# Minibinder design review: phosphoglycerate mutase

The target is phosphoglycerate mutase from Mycoplasmatota.

Target sequence: MRDYMILAMVRHGQTNFNAQGIIQGRMNNPLNDIGRKQAEQLAEALLEKHEHFDFIASSPLSRALETAYLLSLKLNINKQILVDHQFTERDFYHLDGKHVEDVKHLIRQKNYEYDGYENDKLLIERVTQACYKLSQRYPEGRILFVAHSHVIKALLVHVNPDFYNFATVINNAEVLYFDVSEKSIRLIK

Starting binder: MSEDFKKELAETALVFAQRLDPDQPEQVVPLPAIDPDGESANFKVRYTLNPETGEPSVDLEELD

In silico complex, binder last:
Amino acid sequence: MRDYMILAMVRHGQTNFNAQGIIQGRMNNPLNDIGRKQAEQLAEALLEKHEHFDFIASSPLSRALETAYLLSLKLNINKQILVDHQFTERDFYHLDGKHVEDVKHLIRQKNYEYDGYENDKLLIERVTQACYKLSQRYPEGRILFVAHSHVIKALLVHVNPDFYNFATVINNAEVLYFDVSEKSIRLIK
Amino acid sequence: MSEDFKKELAETALVFAQRLDPDQPEQVVPLPAIDPDGESANFKVRYTLNPETGEPSVDLEELD
Repeated sequence: MRDYMILAMVRHGQTNFNAQGIIQGRMNNPLNDIGRKQAEQLAEALLEKHEHFDFIASSPLSRALETAYLLSLKLNINKQILVDHQFTERDFYHLDGKHVEDVKHLIRQKNYEYDGYENDKLLIERVTQACYKLSQRYPEGRILFVAHSHVIKALLVHVNPDFYNFATVINNAEVLYFDVSEKSIRLIK
Repeated sequence: MSEDFKKELAETALVFAQRLDPDQPEQVVPLPAIDPDGESANFKVRYTLNPETGEPSVDLEELD
């Protein structure tokens, strides 16, 4: 009997801000054409591997929800998409709209702090607590969850801070698998 | 749930309006949600297409 939730975390498909290397944070940018194709290609890959999911969930940001919707259509998952605000992207605050290349030295500083910016500690705590709460609701669930680059990085840093950091590359429409129990999150890939 | 969360959710729900059948100018879709505090609620999302402009609008109704 499985005593953990399986959480398949997906980074949403590409937006124009991604293509331009611009931080979007909690700005509500739509997918571009490449991003929609990426979502469809991910669904095809998951079907080819015979992956099964109980339902799809998403952050409330439109790029994540659109990716989740496209996945649900292609995977023929008819359950309503669950929107979970606890998995919203890092609040980049003053860095929204800036080019990544201009500010990455700040973001990659360990525990970079700026009043209003969601620092690494706050982000990791929010995302890990959200995972634990979700696992309490769905303790044996197998969930396809569309979220964001820094949400997934926060999970990776939590799992293995010696190997992962916030410079870790997560591609658009990449999927990583975690198991989640009351007190544990592990990367299972 | 807070009014800020409902407003944010309504803006995001317009994603589904891009996929609506233009021959059905009003559609209702369920939307379960979890707020920033981890509290769950169920919403009913009503999509309406303006018959003169074709512009979509969204209305959220929180279900008990």

All structures here, and all verdicts on whether a mutation helps binding, are computed rather than measured.

## Round 1: Pro32Phe

Pro32Phe, in the binder's first strand, ranks far better than the starting design. Both residues lie against target Gln80 and Leu82 and pair through the backbone with Val83, but phenylalanine adds a backbone hydrogen bond to target Ile81. Proline has no amide hydrogen to donate, so the gain plausibly comes from fuller strand pairing. This variant becomes the reference, the design on which further mutations are made.

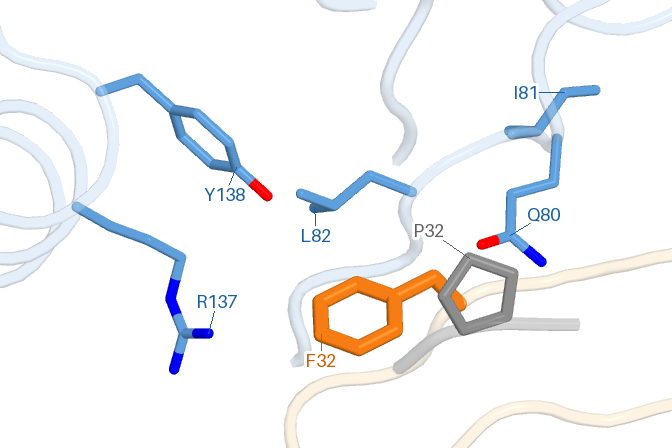
Pro32Phe, with the old side chain gray, the new one orange, and target residues including Gln80, Ile81 and Leu82 blue. Throughout, dashed lines are the polar contacts of just the one model drawn; the text follows the consensus of the predictions, so the two can differ.

## Round 2: Arg19Asp/Asp35Asn

With Arg19Asp/Asp35Asn, the modelled interface deteriorates sharply. Arg19, in the binder's first helix, rests against target Glu66 and hydrogen-bonds to the backbone of target Leu31. Aspartate loses that bond and puts a negative charge beside Glu66. Binder position 35 only grazes target His85 in either form, so repulsion at 19 is the likelier cause, though the pair does not isolate it.

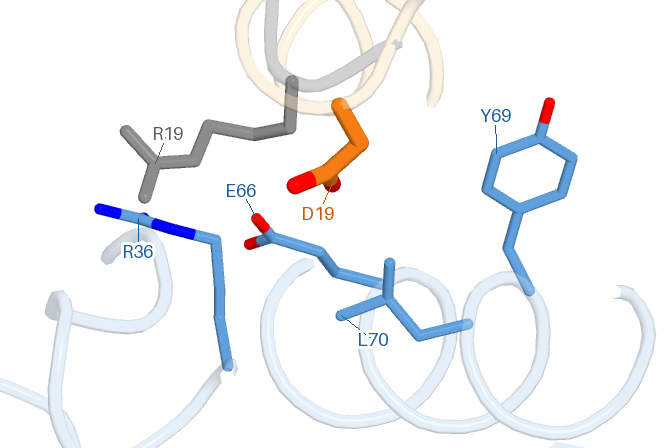
Arg19Asp near target Arg36, Glu66 and Leu70, with the old binder laid onto the new pose.

## Round 3: Thr12Ile/Leu31His

Thr12Ile/Leu31His is predicted to bind far worse. In the reference, helix residue Thr12 hydrogen-bonds to target Asn28 and the Pro60 backbone, while the binder's strand residue Leu31 sits against target Leu65 and Val83. The variant cannot be placed reliably on the target. Extra bulk at 12 or polarity at 31 could be responsible.

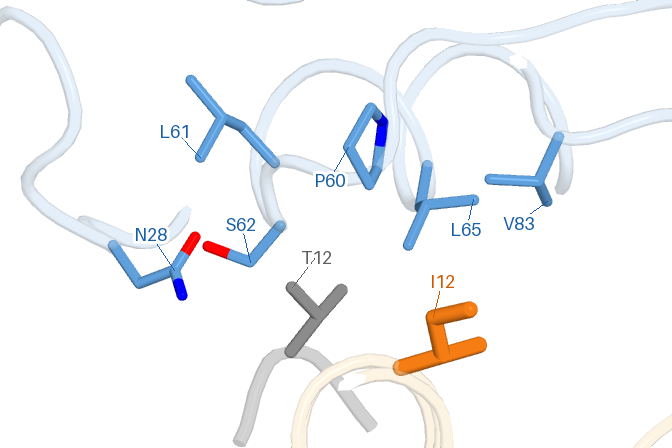
Thr12Ile among target residues including Asn28, Pro60 and Ser62.

## Round 4: Leu31Gln/Pro36His

Leu31Gln/Pro36His ranks far worse than the reference. Binder Leu31 again gives way to a polar residue, and the loop loses a proline that leans on target His85 and makes a backbone hydrogen bond to Gln86. No dependable pose emerges, so a poorer hydrophobic fit and a looser loop are only possible explanations.

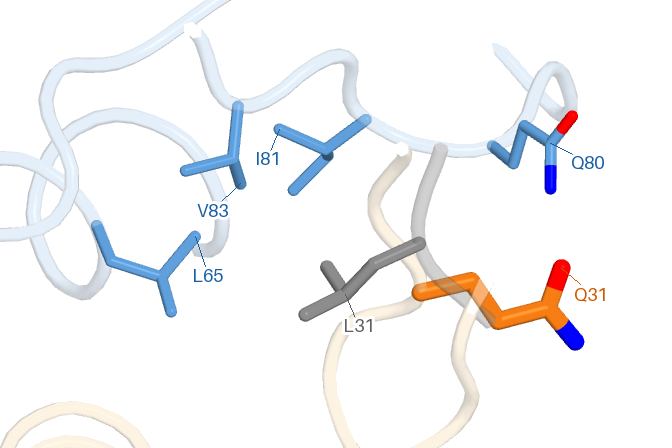
Leu31Gln beside target Leu65, Ile81 and Val83, with the variant laid onto the earlier design's pose.

## Round 5: Asp35Thr

Asp35Thr, at the end of the first strand, makes the modelled interface deteriorate markedly. Aspartate only brushes target His85, and threonine has no consistent partner. Contact with target Arg137 shifts from binder Ile34 to Phe32. These small changes do not explain so large a loss.

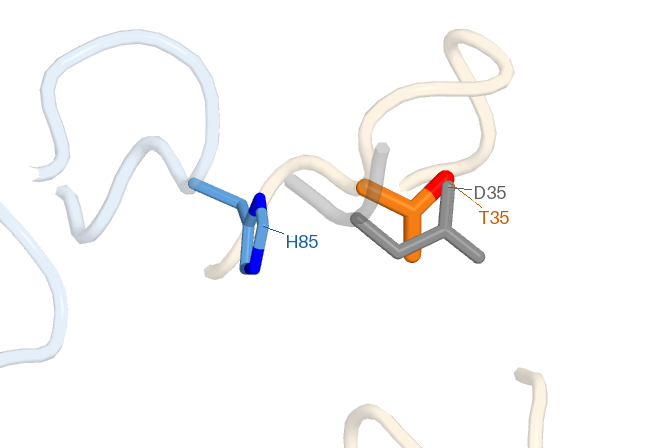
Asp35Thr shown with target His85.

## Round 6: Leu9Ala/Gln27Ser

The Leu9Ala/Gln27Ser variant is predicted to bind far worse, and its placement is uncertain. In the reference, helix residue Leu9 just reaches target Pro60 and Val83, and strand residue Gln27 skims target Tyr69. Such light contacts hardly account for the result. Leucine may help support the binder's own fold, but neither mutation is tested alone.

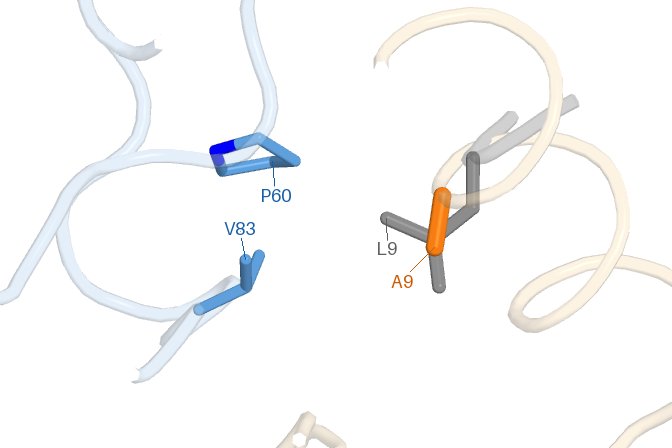
Leu9Ala shown with target Pro60 and Val83.

## Round 7: Thr12Phe/Phe32Lys

Thr12Phe/Phe32Lys ranks worse. Phenylalanine at 12 gives up threonine's hydrogen bonds and its packing against target Pro60, Ser62 and Leu65, touching only Leu61. Lys32 retains both the strand pairing and the contacts with target Gln80 and Leu82, which suggests that the large ring at 12 is the costlier change.

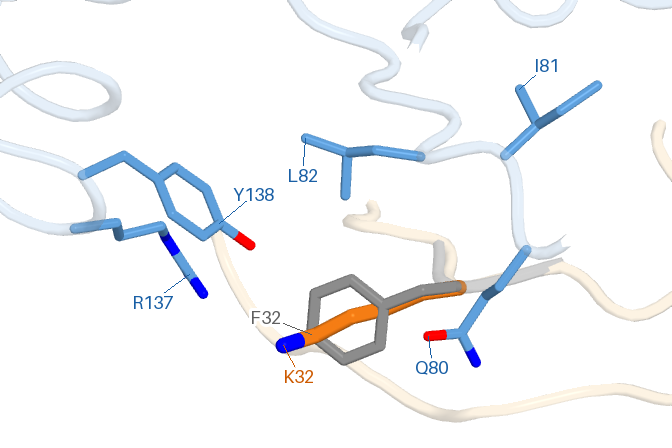
Phe32Lys beside target Gln80, Leu82 and Arg137.

## Round 8: Thr12Ala/Tyr47Leu

With Thr12Ala/Tyr47Leu, the modelled interface improves greatly, and both mutations enter the reference. Ala12 sheds threonine's hydrogen bonds and touches only target Ser62. Elsewhere, binder Arg19 gains a salt bridge to target Asp33, Gln27 a hydrogen bond to target Tyr69, and binder Leu31 a contact with target Ile81. A smaller residue at 12 may let the helix settle more favorably. Position 47, in the second strand, has no lasting target contact in either form, but it could contribute through the fold.

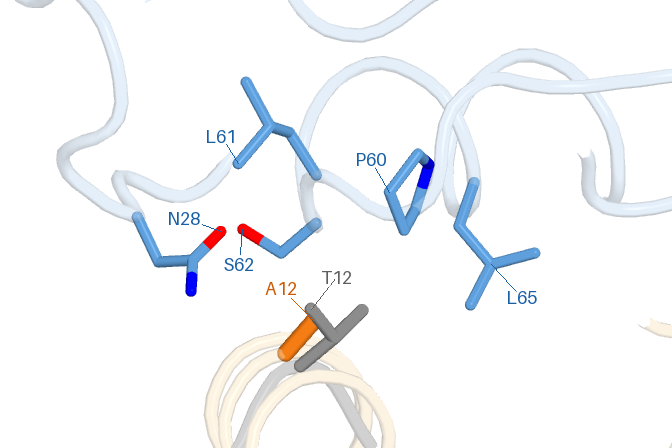
Thr12Ala facing target Asn28, Pro60, Ser62 and Leu65.

## Round 9: Glu11Ser/Phe16Arg

Glu11Ser/Phe16Arg, both in the first helix, is predicted to bind far worse than the new reference. Phe16 covers target Leu65, Glu66 and Tyr69, whereas arginine keeps only Tyr69. The Arg19 salt bridge also goes, as does the backbone bond from binder Pro30 to target Ile81. Position 11 stays peripheral, so lost hydrophobic packing at 16 is the more probable cause.

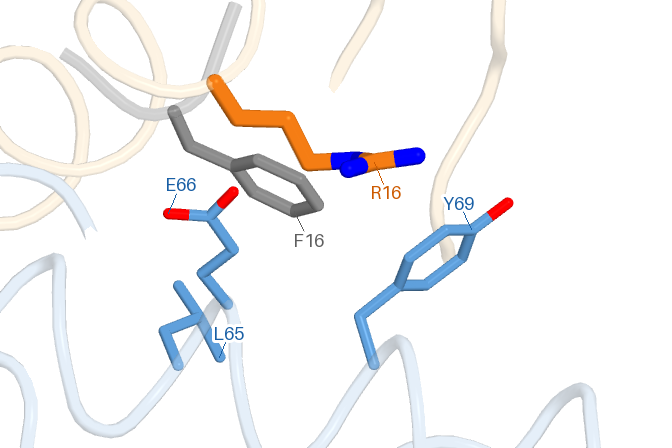
Phe16Arg opposite target Leu65, Glu66 and Tyr69.

## Round 10: Val29Met

Val29Met ranks about the same and is not kept. Valine, on the first strand, touches target Tyr69, and the longer methionine reaches Leu65 as well. Meanwhile binder Pro30 loses its packing against target Gln80, which may offset the added contact.

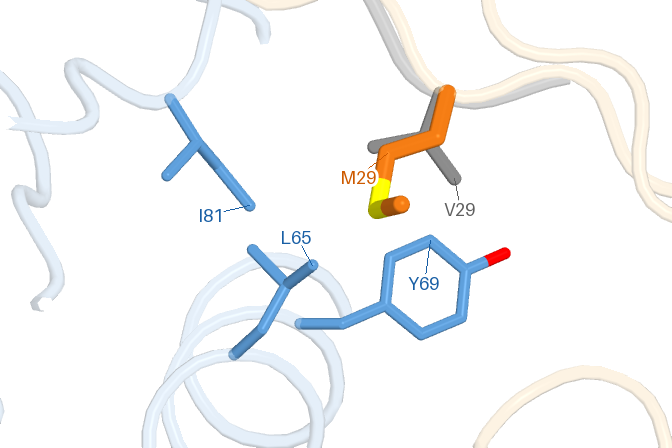
Val29Met near target Leu65, Tyr69 and Ile81.

## Round 11: Phe32Lys/Ser40Ala

Phe32Lys/Ser40Ala leaves predicted binding essentially unchanged, and the reference stands. Lysine loses the ring's packing against target Gln80 and Arg137 and brings a like charge near the latter, yet it preserves the backbone bonds to Ile81 and Val83. Binder position 40 remains at the fringe of target Arg137. This tolerance suggests that the backbone matters more than the ring at 32.

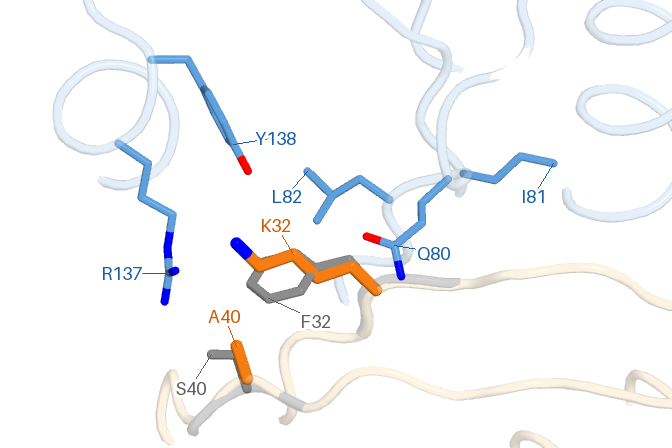
Phe32Lys/Ser40Ala with target Gln80, Leu82 and Arg137.

## Round 12: Pro30Gly/Pro36Leu

Under Pro30Gly/Pro36Leu, the modelled interface deteriorates severely. Binder Pro30 normally meets target Gln80 and pairs with Ile81, while Pro36 engages target His85 and Gln86. Neither replacement holds a stable contact, and binder Phe16 loses target Tyr69. The prolines may stiffen the two ends of the pairing segment, although their contributions cannot be separated here.

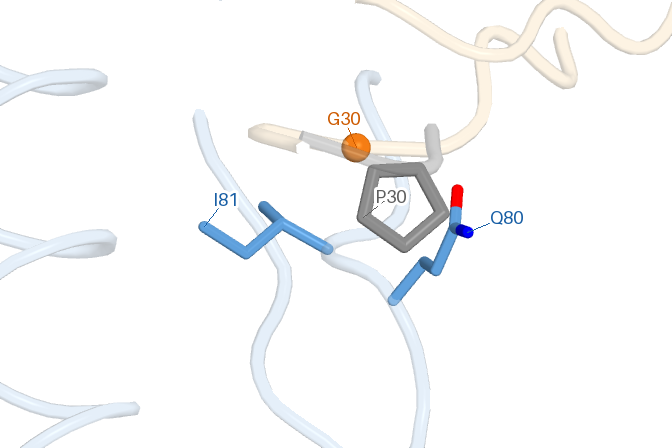
Pro30Gly beside target Gln80 and Ile81.

## Round 13: Gln27Phe/Leu31Phe

Gln27Phe/Leu31Phe is predicted to bind worse. At binder position 27, ring packing replaces the hydrogen bond to target Tyr69. Phe31 adds target Leu65 to its contacts with Ile81 and Val83, but loses its backbone hydrogen bond to Gln80. The extra hydrophobic bulk apparently fails to repay the lost polar bonds.

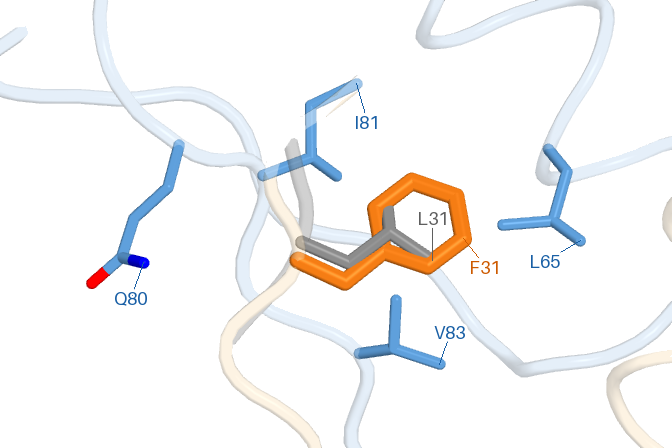
Leu31Phe among target Leu65, Gln80, Ile81 and Val83.

## Round 14: Ala12Ser/Asn42Lys

Ala12Ser/Asn42Lys ranks about level with the reference and is not carried forward. Serine restores the hydrogen bonds that threonine made to target Asn28 and the Pro60 backbone. On the second strand, Lys42 trades asparagine's hydrogen bond to target Gln80 for packing. The effects could cancel, or small size may simply matter more than hydrogen bonding at 12.

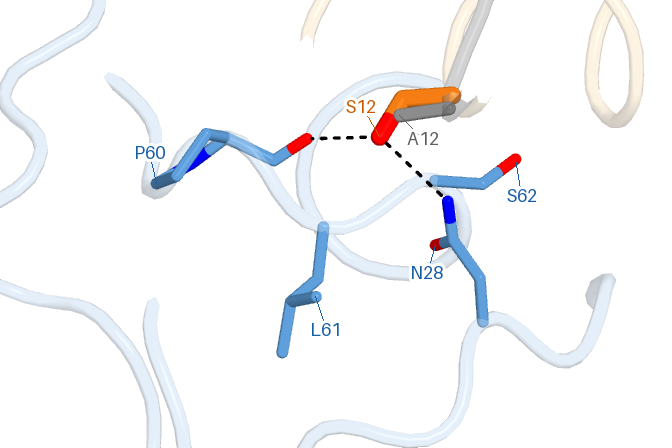
Ala12Ser facing target Asn28, Pro60 and Ser62.

## Round 15: Glu8Gln/Phe32Asn

With Glu8Gln/Phe32Asn, predicted binding holds roughly steady, so the reference stays. Helix position 8 exchanges a hydrogen bond to target His85 for contact with Pro60. Asn32 keeps the strand pairing, touches target Leu82 and hydrogen-bonds to Arg137, so a small polar side chain also seems acceptable there.

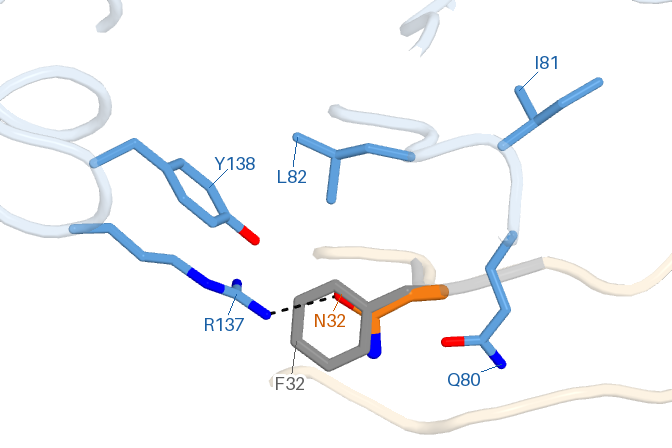
Phe32Asn near target Ile81, Leu82 and Arg137.

## Round 16: Phe32Ile

Phe32Ile ranks much like the reference, which keeps its phenylalanine. Isoleucine retains the backbone bonds and the packing against target Gln80 and Leu82, while binder Ile34 takes over the contact with target Arg137. As a single mutation, it gives the clearest evidence that position 32 need not be aromatic.

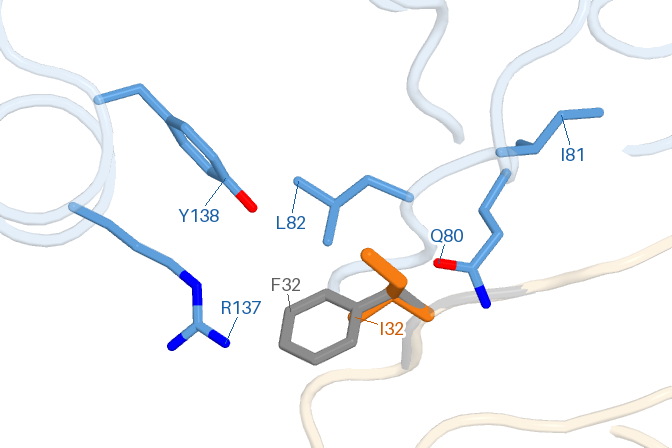
Phe32Ile beside target Gln80, Leu82 and Arg137.

## Round 17: Phe16Val/Val29Met

Phe16Val/Val29Met is predicted to bind better and becomes the reference. Val16 still meets target Leu65, Glu66 and Tyr69, and Met29 now spans target Leu65, Tyr69 and Ile81. Binder Leu9 gains contact with target Val83, while Glu8 loses its bond to target His85. Val29Met alone is neutral, so the gain appears to require Phe16Val, perhaps because the smaller residue leaves room for methionine. Whether it would help by itself is untested.

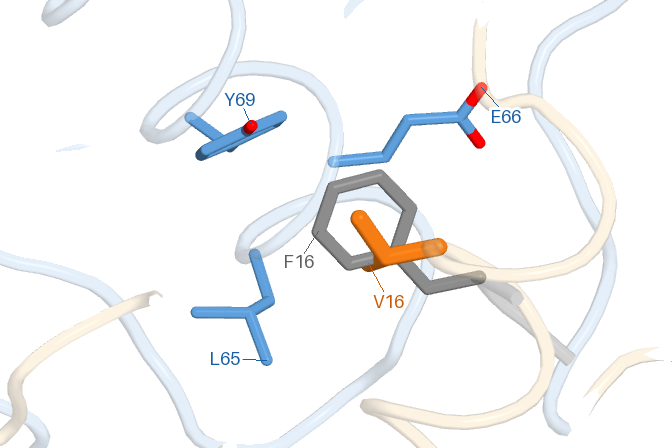
Phe16Val opposite target Leu65, Glu66 and Tyr69.

## Thr12Ala/Phe16Val/Val29Met/Pro32Phe/Tyr47Leu

The best design overall combines the mutations of rounds 1, 8 and 17. It ranks far better than the start, and its interface is predicted with confidence.

Final binder: MSEDFKKELAEAALVVAQRLDPDQPEQVMPLFAIDPDGESANFKVRLTLNPETGEPSVDLEELD

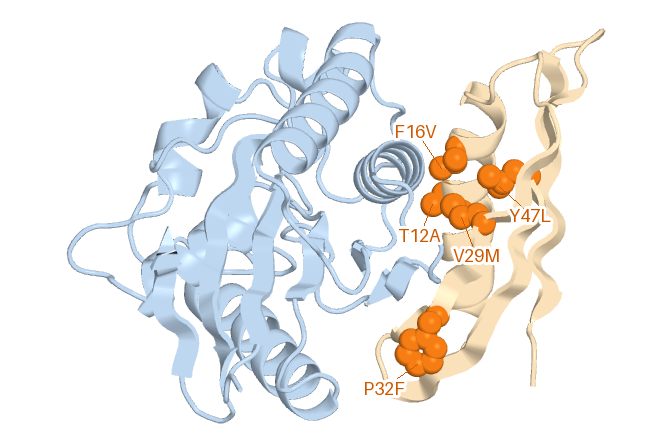
The whole final complex, with the target pale blue, the binder pale orange and side chains that differ from the start as orange spheres.

## What this target wants from a binder

The predictions favor a binder strand whose positions 30, 32 and 34 pair with the backbone of target Ile81, Val83 and His85. Position 32 appears to need a free backbone amide, accepting varied side chains but faring poorly as proline. Binder Pro30, Leu31 and Pro36 are best retained, though the evidence comes from paired mutations. Asp35 is also worth keeping, for reasons the contacts leave unclear.

On the binder helix, they favor a small residue at 12, alanine or serine, against target Ser62, and arginine at 19 near target Asp33 and Glu66. Hydrophobic residues at binder positions 16 and 29 share the patch around target Leu65 and Tyr69, with valine and methionine the best pairing tried.

The lower-ranked variants, mostly double mutants, argue against bulk at 12, arginine at 16, an acid at 19, polar or aromatic residues at 31, and trimming Leu9 and Gln27 together.